User: The target is translation initiation factor SUI1 from Colwelliaceae, possibly just one domain of it.

Target sequence: MKQDNNAQTITASDGFAKVRRETKGRKGKGVITISGLGLDVKALKELATKLKKTCGTGGSVVGEVIEVQGDKREQIKQVLESNGFKVKFVGG

Starting minibinder: SEARDVLLEAWDFASQAYQEVMRRPEDVDRLLRKAERFRRRAERRIARLRREGKEPLEDLRRAAARMADSMDDLLESLREVKRELERQ

Folding the sequences together gives this model.
């Protein structure tokens, strides 16, 4: 039986990749973080490479989060959806 | 902080390099040399900041690790483009 109603199942029930815009750049440049993907490190790196190549921007994988420079959230959404993720924009 | 500036400059560099190689893959050798020079200069800046001791060590370590991760990804991507061109 499921021992704790599987906390990952609760997270997966919303099924959304979470895209957050974070503005820390001095010239108004931002960083977008993408979390909640449920991928291992290798798969995260492969997806991050696709995002960077498609968007033409810098970025990195840090822990379980992908960071992409800039504010191209619609382009990121399209890439994520093409790779099978539902997308939710989050943040304040 | 100057450590944060090093990181942001590395992300800006990588963004430009990705765009250039996507548009003109034949420039990949030039971009590789440029990226290697940039990385060496950024590493020297971090080393200098460490010697000066004016910034918290944790901030320097974090900036260096994030800069290296971004530059490693860029260099790996450029090398893959180069290998693909050599197969043609």

All structures and binding changes here are predictions, not measurements.

The first step changes the binder's Y to R at position 18 and D to M at position 73. Is that worth pursuing?

Advisor: No, predicted binding is worse. These sites lie in helices 1 and 3, but neither the starting design nor the variant docks convincingly, so contacts cannot explain it.

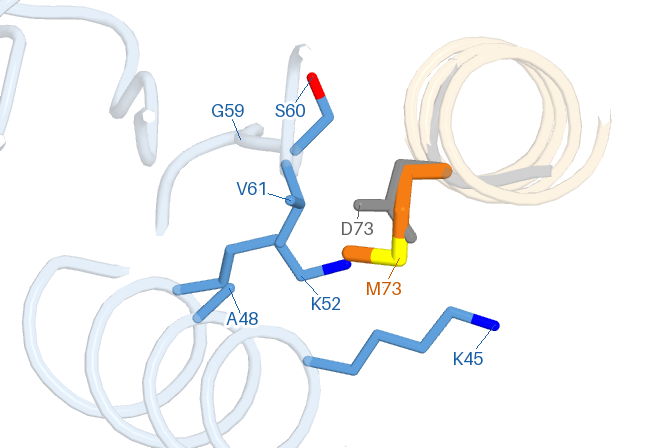
D to M at position 73 near target K45, K52 and S60, with the old binder overlaid on the new pose (old side chain gray, new orange, target blue). The close-ups each come from a single predicted structure, whose polar contacts are dashed; some don't hold up in repeat predictions, and the text doesn't count them.

User: How do W to N at position 11 and Y to E at position 18 stack up against the baseline?

Advisor: Behind it, as modelled. Helix 1 loses two aromatic rings, and the binder's placement stays uncertain.

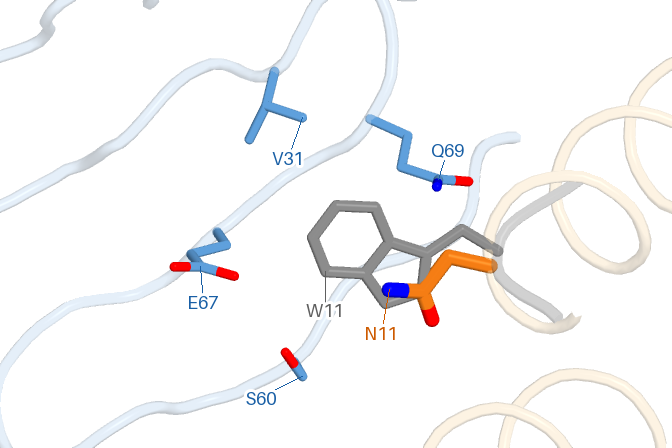
W to N at position 11, with target V31, S60, E67 and Q69.

User: Would M to L at position 22 and D to P at position 69 give a firmer hold?

Advisor: No, a looser one is predicted. Proline may disturb helix 3, though there is no reliable pose to check.

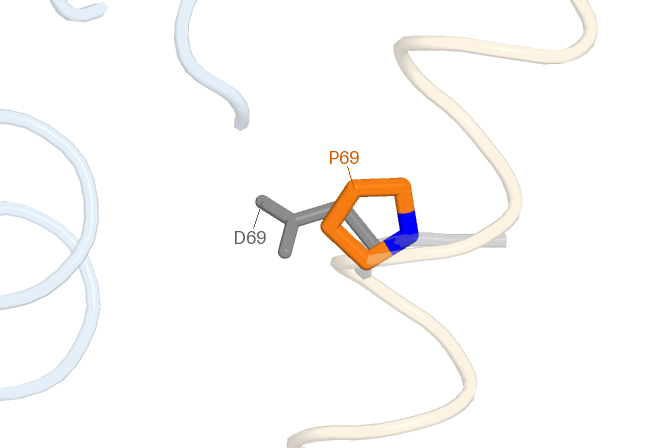
D to P at position 69, overlaid on the new pose, with no target residue close enough to draw.

User: Which way does binding move with W to N at position 11 and D to N at position 12?

Advisor: Downward, in the prediction. Helix 1 gives up a ring and a negative charge, with no trustworthy interface emerging.

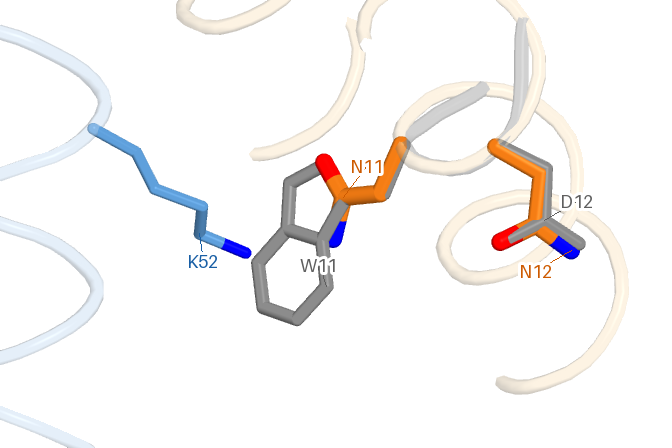
W to N at position 11 and D to N at position 12, overlaid on the new pose, with target K52.

User: Is the binder improved by R to K at position 4 and D to E at position 5?

Advisor: It appears not; computed binding is about the same. Both helix 1 changes preserve charge, and docking remains unresolved.

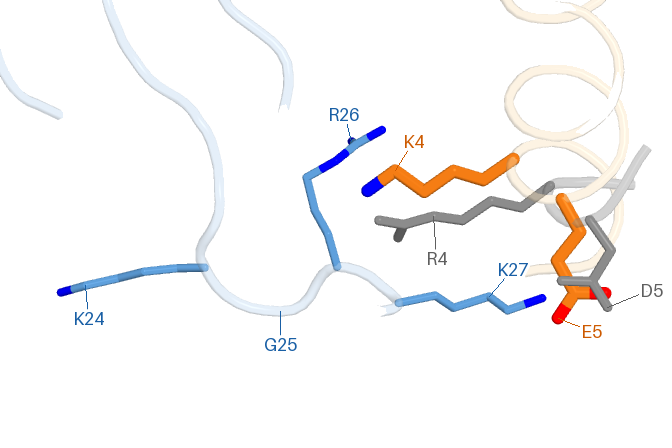
R to K at position 4 and D to E at position 5, with target K24 through K27.

User: Is S to R at position 77 worth pursuing?

Advisor: No, it is expected to bind worse. A positive charge on helix 3 may suit this lysine-rich target poorly, but no dependable pose confirms that.

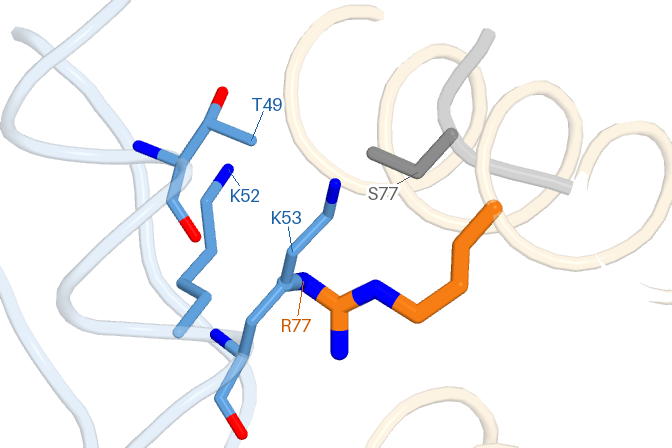
S to R at position 77, with target T49, K52 and K53.

User: How does A to L at position 14 compare?

Advisor: It falls behind in predicted binding. Helix 1 gains bulk, but without a settled pose the cause is unclear.

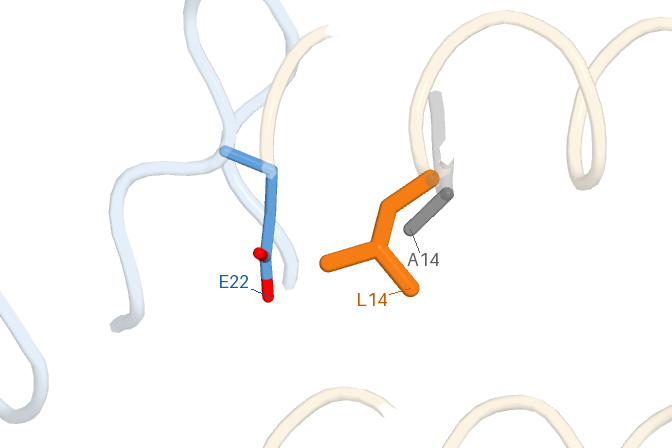
A to L at position 14, overlaid on the new pose, with target E22.

User: Would S to H at position 70 hold the target more firmly?

Advisor: No, less firmly, as computed. A ring replaces a small hydroxyl on helix 3, and there are still no reliable contacts to interpret.

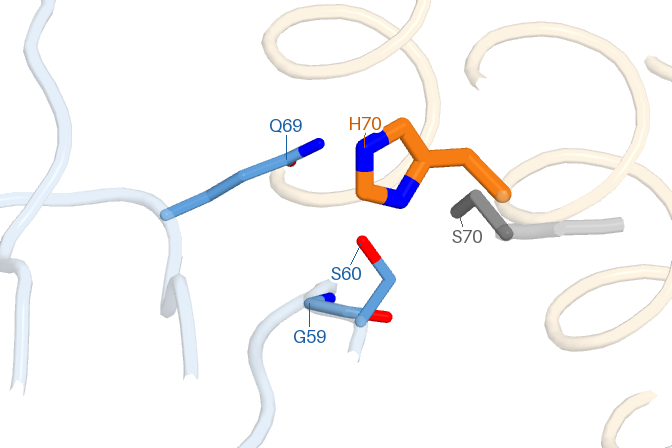
S to H at position 70, with target G59, S60 and Q69.

User: Where does binding go with D to Y at position 5 and D to V at position 69?

Advisor: Downward, by prediction. Losing two acids could reduce attraction to a positively charged target, though the binder's position remains uncertain.

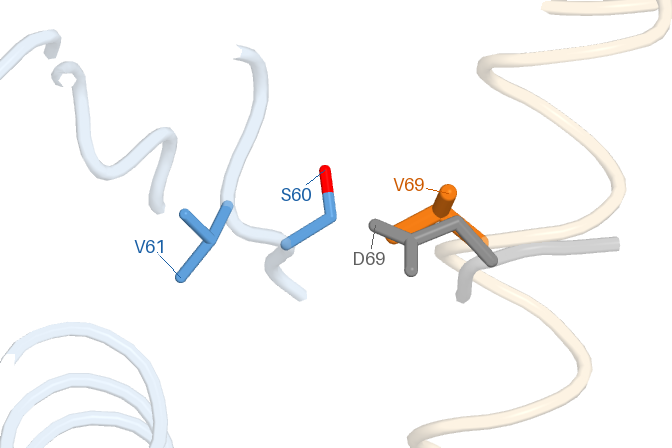
D to V at position 69, with target S60 and V61.

User: Does W to Y at position 11 improve the binder?

Advisor: It appears so, with a large predicted gain. A well-defined pose emerges, with Y11 lying against target G58, G59, E67 and Q69 and hydrogen bonding to S60 and E67. Glycines leave backbone exposed, which probably suits a flat ring, while the hydroxyl offers a polar anchor. This becomes the baseline.

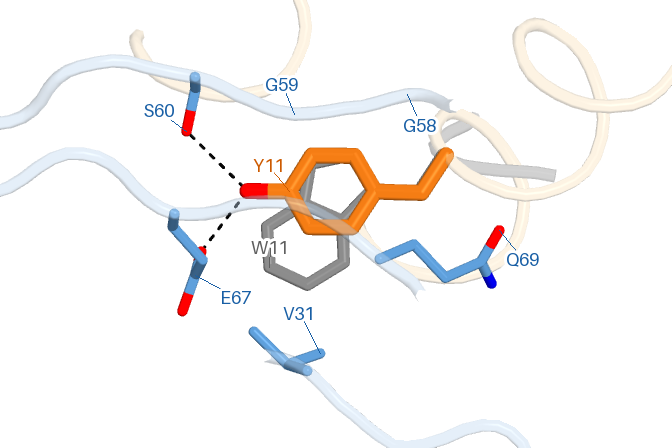
W to Y at position 11, with target G58, G59, S60, E67 and Q69.

User: Is Y to I at position 11 worth pursuing?

Advisor: No, predicted binding is far worse, and the defined pose disappears. Branched isoleucine has neither the flat face nor the hydroxyl, so hydrophobicity alone seems insufficient.

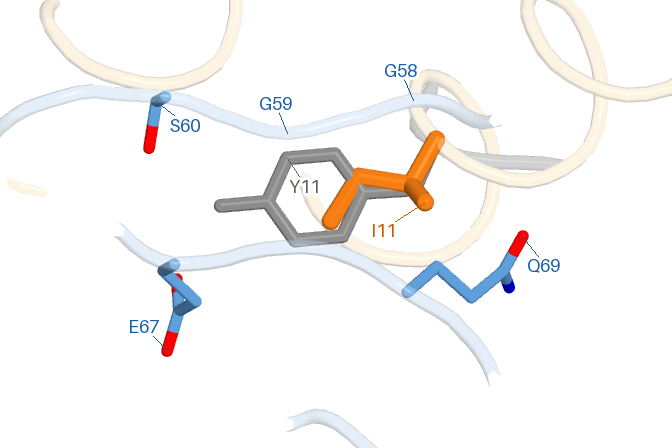
Y to I at position 11, overlaid on the earlier pose, with target G58, G59, S60, E67 and Q69.

User: How do Y to E at position 11 and Q to E at position 19 stack up?

Advisor: Far behind, as modelled, with no convincing pose. Binder Q19 only grazes target G56 in the baseline, so I suspect position 11, where an acid replaces the ring beside target E67. The pair cannot be separated, though.

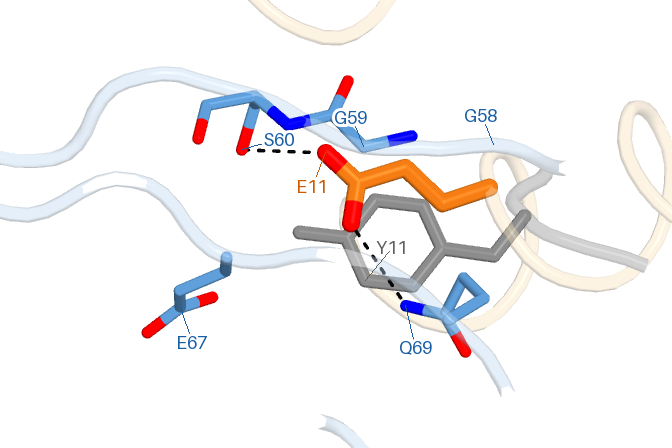
Y to E at position 11, with target G58, G59, S60, E67 and Q69.

User: Would D to T at position 5 and D to I at position 69 tighten the hold?

Advisor: No, it is predicted to loosen greatly, and docking becomes unreliable. In the baseline, binder D5 merely brushes target R26, whereas D69 forms salt bridges with K45 and K52, touches S60 and hydrogen bonds to the V61 backbone. Isoleucine cannot supply those polar links, making it the likelier cause.

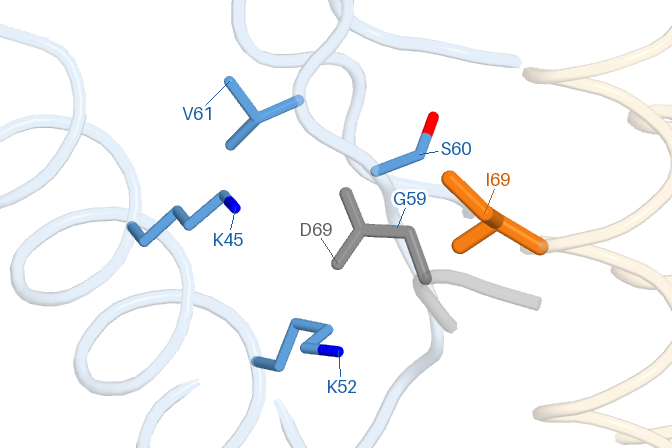
D to I at position 69, with target K45, K52, S60 and V61.

User: Which way does binding move with E to T at position 9 and S to P at position 77?

Advisor: Sharply downward in the prediction, and the pose is lost. Binder E9 has no lasting target contact, and S77 only skims target K53. Proline distorting helix 3 is a more plausible explanation than lost contacts.

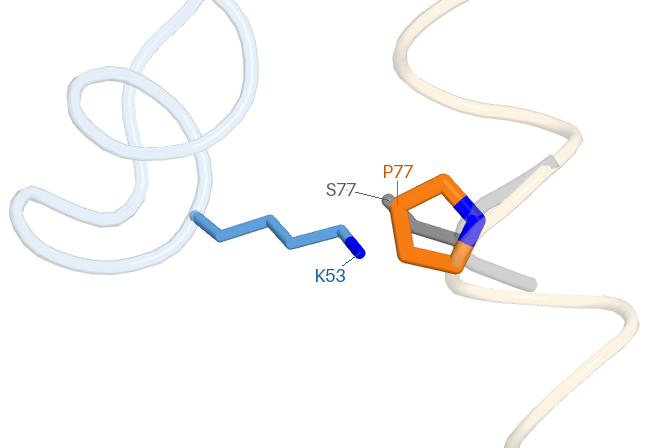
S to P at position 77, with target K53.

User: Is the binder improved by S to G at position 15 and E to I at position 55?

Advisor: It appears so; computed binding is far better, and both changes enter the baseline. Binder S15 rests on target T57 and hydrogen bonds to Q69 and the G58 backbone, while G15 only lightly touches G56 through G58.

Elsewhere, binder Y11 gains a backbone-to-backbone hydrogen bond with target G58, Q19 bonds to the G56 backbone, and R4 forms a salt bridge with E67. Binder Y18 loses its packing against G56 and T57, as does D73 against K52. Glycine may let helix 1 settle closer to this target loop. Position 55, in a binder loop, makes no lasting contact either way, but an indirect contribution remains possible.

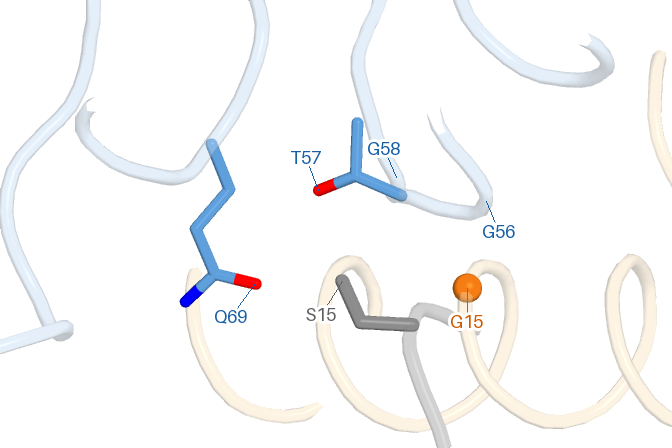
S to G at position 15, with target G56, T57, G58 and Q69.

User: Is R to H at position 66 worth pursuing?

Advisor: No, predicted binding is worse. On helix 3, histidine keeps arginine's hydrogen bond to target S60 and contact with V62 and E67, even adding a bond to E67. However, packing against S60 goes, along with binder R4's salt bridge. Arginine's reach and charge may better suit this strand surface.

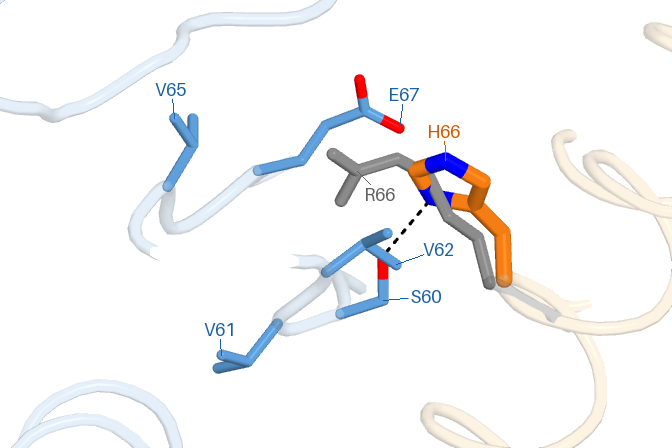
R to H at position 66, with target S60, V62 and E67.

User: How does R to E at position 4 compare with the baseline?

Advisor: Roughly level, as modelled, so R4 stays. The salt bridge to target E67 gives way to a glancing contact with G25, and binder R66 loses its S60 hydrogen bond and E67 packing. Those interactions therefore look dispensable.

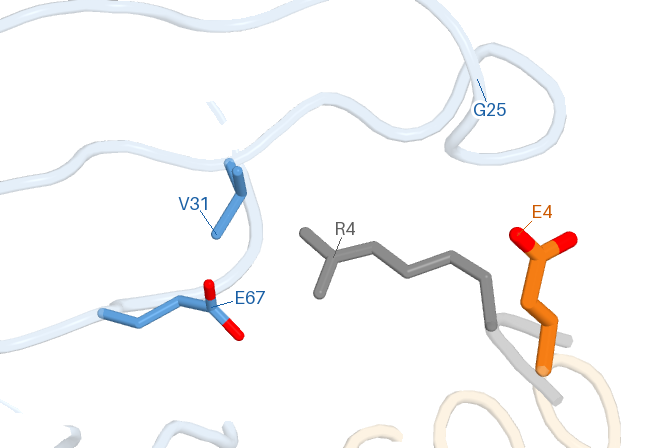
R to E at position 4, with target G25, V31 and E67.

User: Would Y to W at position 11 and S to V at position 77 give a firmer hold?

Advisor: Yes, a firmer one is predicted, and both are carried forward. W11 covers the same target patch as tyrosine and also reaches V31. It keeps a hydrogen bond to S60 and trades those to G58 and E67 for one to the G59 backbone. V77 sits against target K53, probably along its hydrocarbon stem, where serine only brushes T49 and K53. Binder R66 now bonds to S60 through its backbone, and R4's salt bridge goes.

Neither change can take sole credit. The starting design also has W11 yet docks ambiguously, so tryptophan's value seems to depend on the other changes.

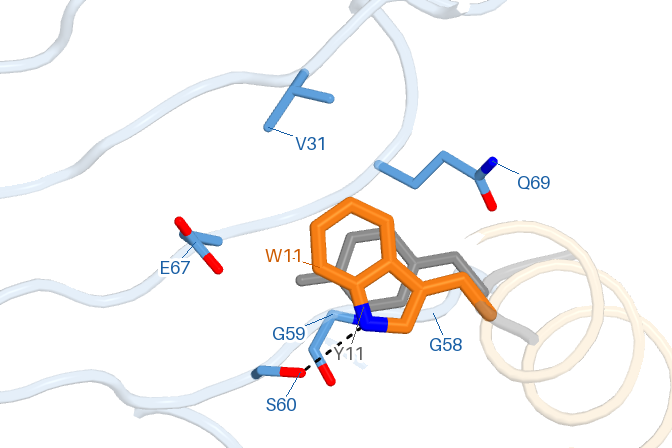
Y to W at position 11, with target V31, G58, G59, S60, E67 and Q69.

User: Where does binding go with D to F at position 12 and D to M at position 69?

Advisor: Steeply downward, by prediction. Binder position 12 loses its salt bridge to target K29, retaining only a backbone hydrogen bond to Q69. Position 69 loses its K45 salt bridge and V61 backbone bond, and methionine just grazes S60 and V61. Binder W11 and R66 also lose their bonds to S60. Hydrophobic side chains probably cannot replace acids facing these lysines, though each change's share is unknown.

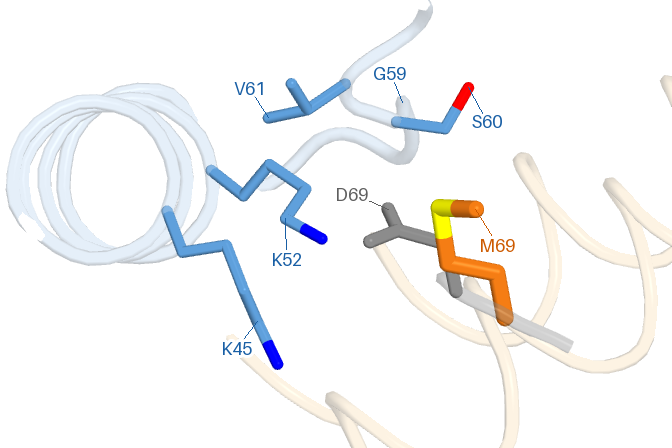
D to M at position 69, with target K45, K52, S60 and V61.

User: Which design is best overall?

Advisor: The current baseline, which differs from the start by G15, I55 and V77. It has a confidently modelled interface and far better predicted binding.

Final sequence: SEARDVLLEAWDFAGQAYQEVMRRPEDVDRLLRKAERFRRRAERRIARLRREGKIPLEDLRRAAARMADSMDDLLEVLREVKRELERQ

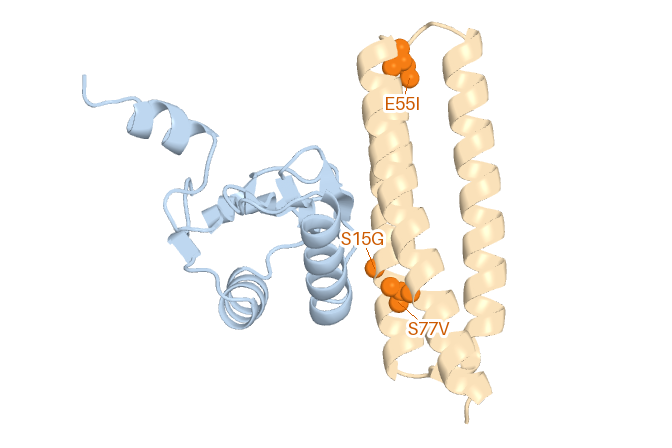
The final complex, with the target pale blue, the binder pale orange and side chains that differ from the start as orange spheres.

User: What does this target want from a binder?

Advisor: On helix 1, the predictions favor an aromatic ring at position 11, able to hydrogen bond, over target G58 through S60. They also favor an acid at 12 facing K29, and glycine at 15 beside the G56 to G58 loop, though that is only tested together with I55. Binder L8 rests against target R26, Y18 against K52 and K53, and Q19 bonds to G56.

On helix 3, they favor arginine at 66 by target E67, small polar S70 by G59, acids at 69 and 73 facing K45 and K52, and valine at 77 against K53. Positions 4 and 55 seem to carry little of the interface directly. The predictions disfavor nonaromatic residues at 11, hydrophobic replacements for the interface acids, histidine at 66 or 70, arginine at 77, and proline in helix 3.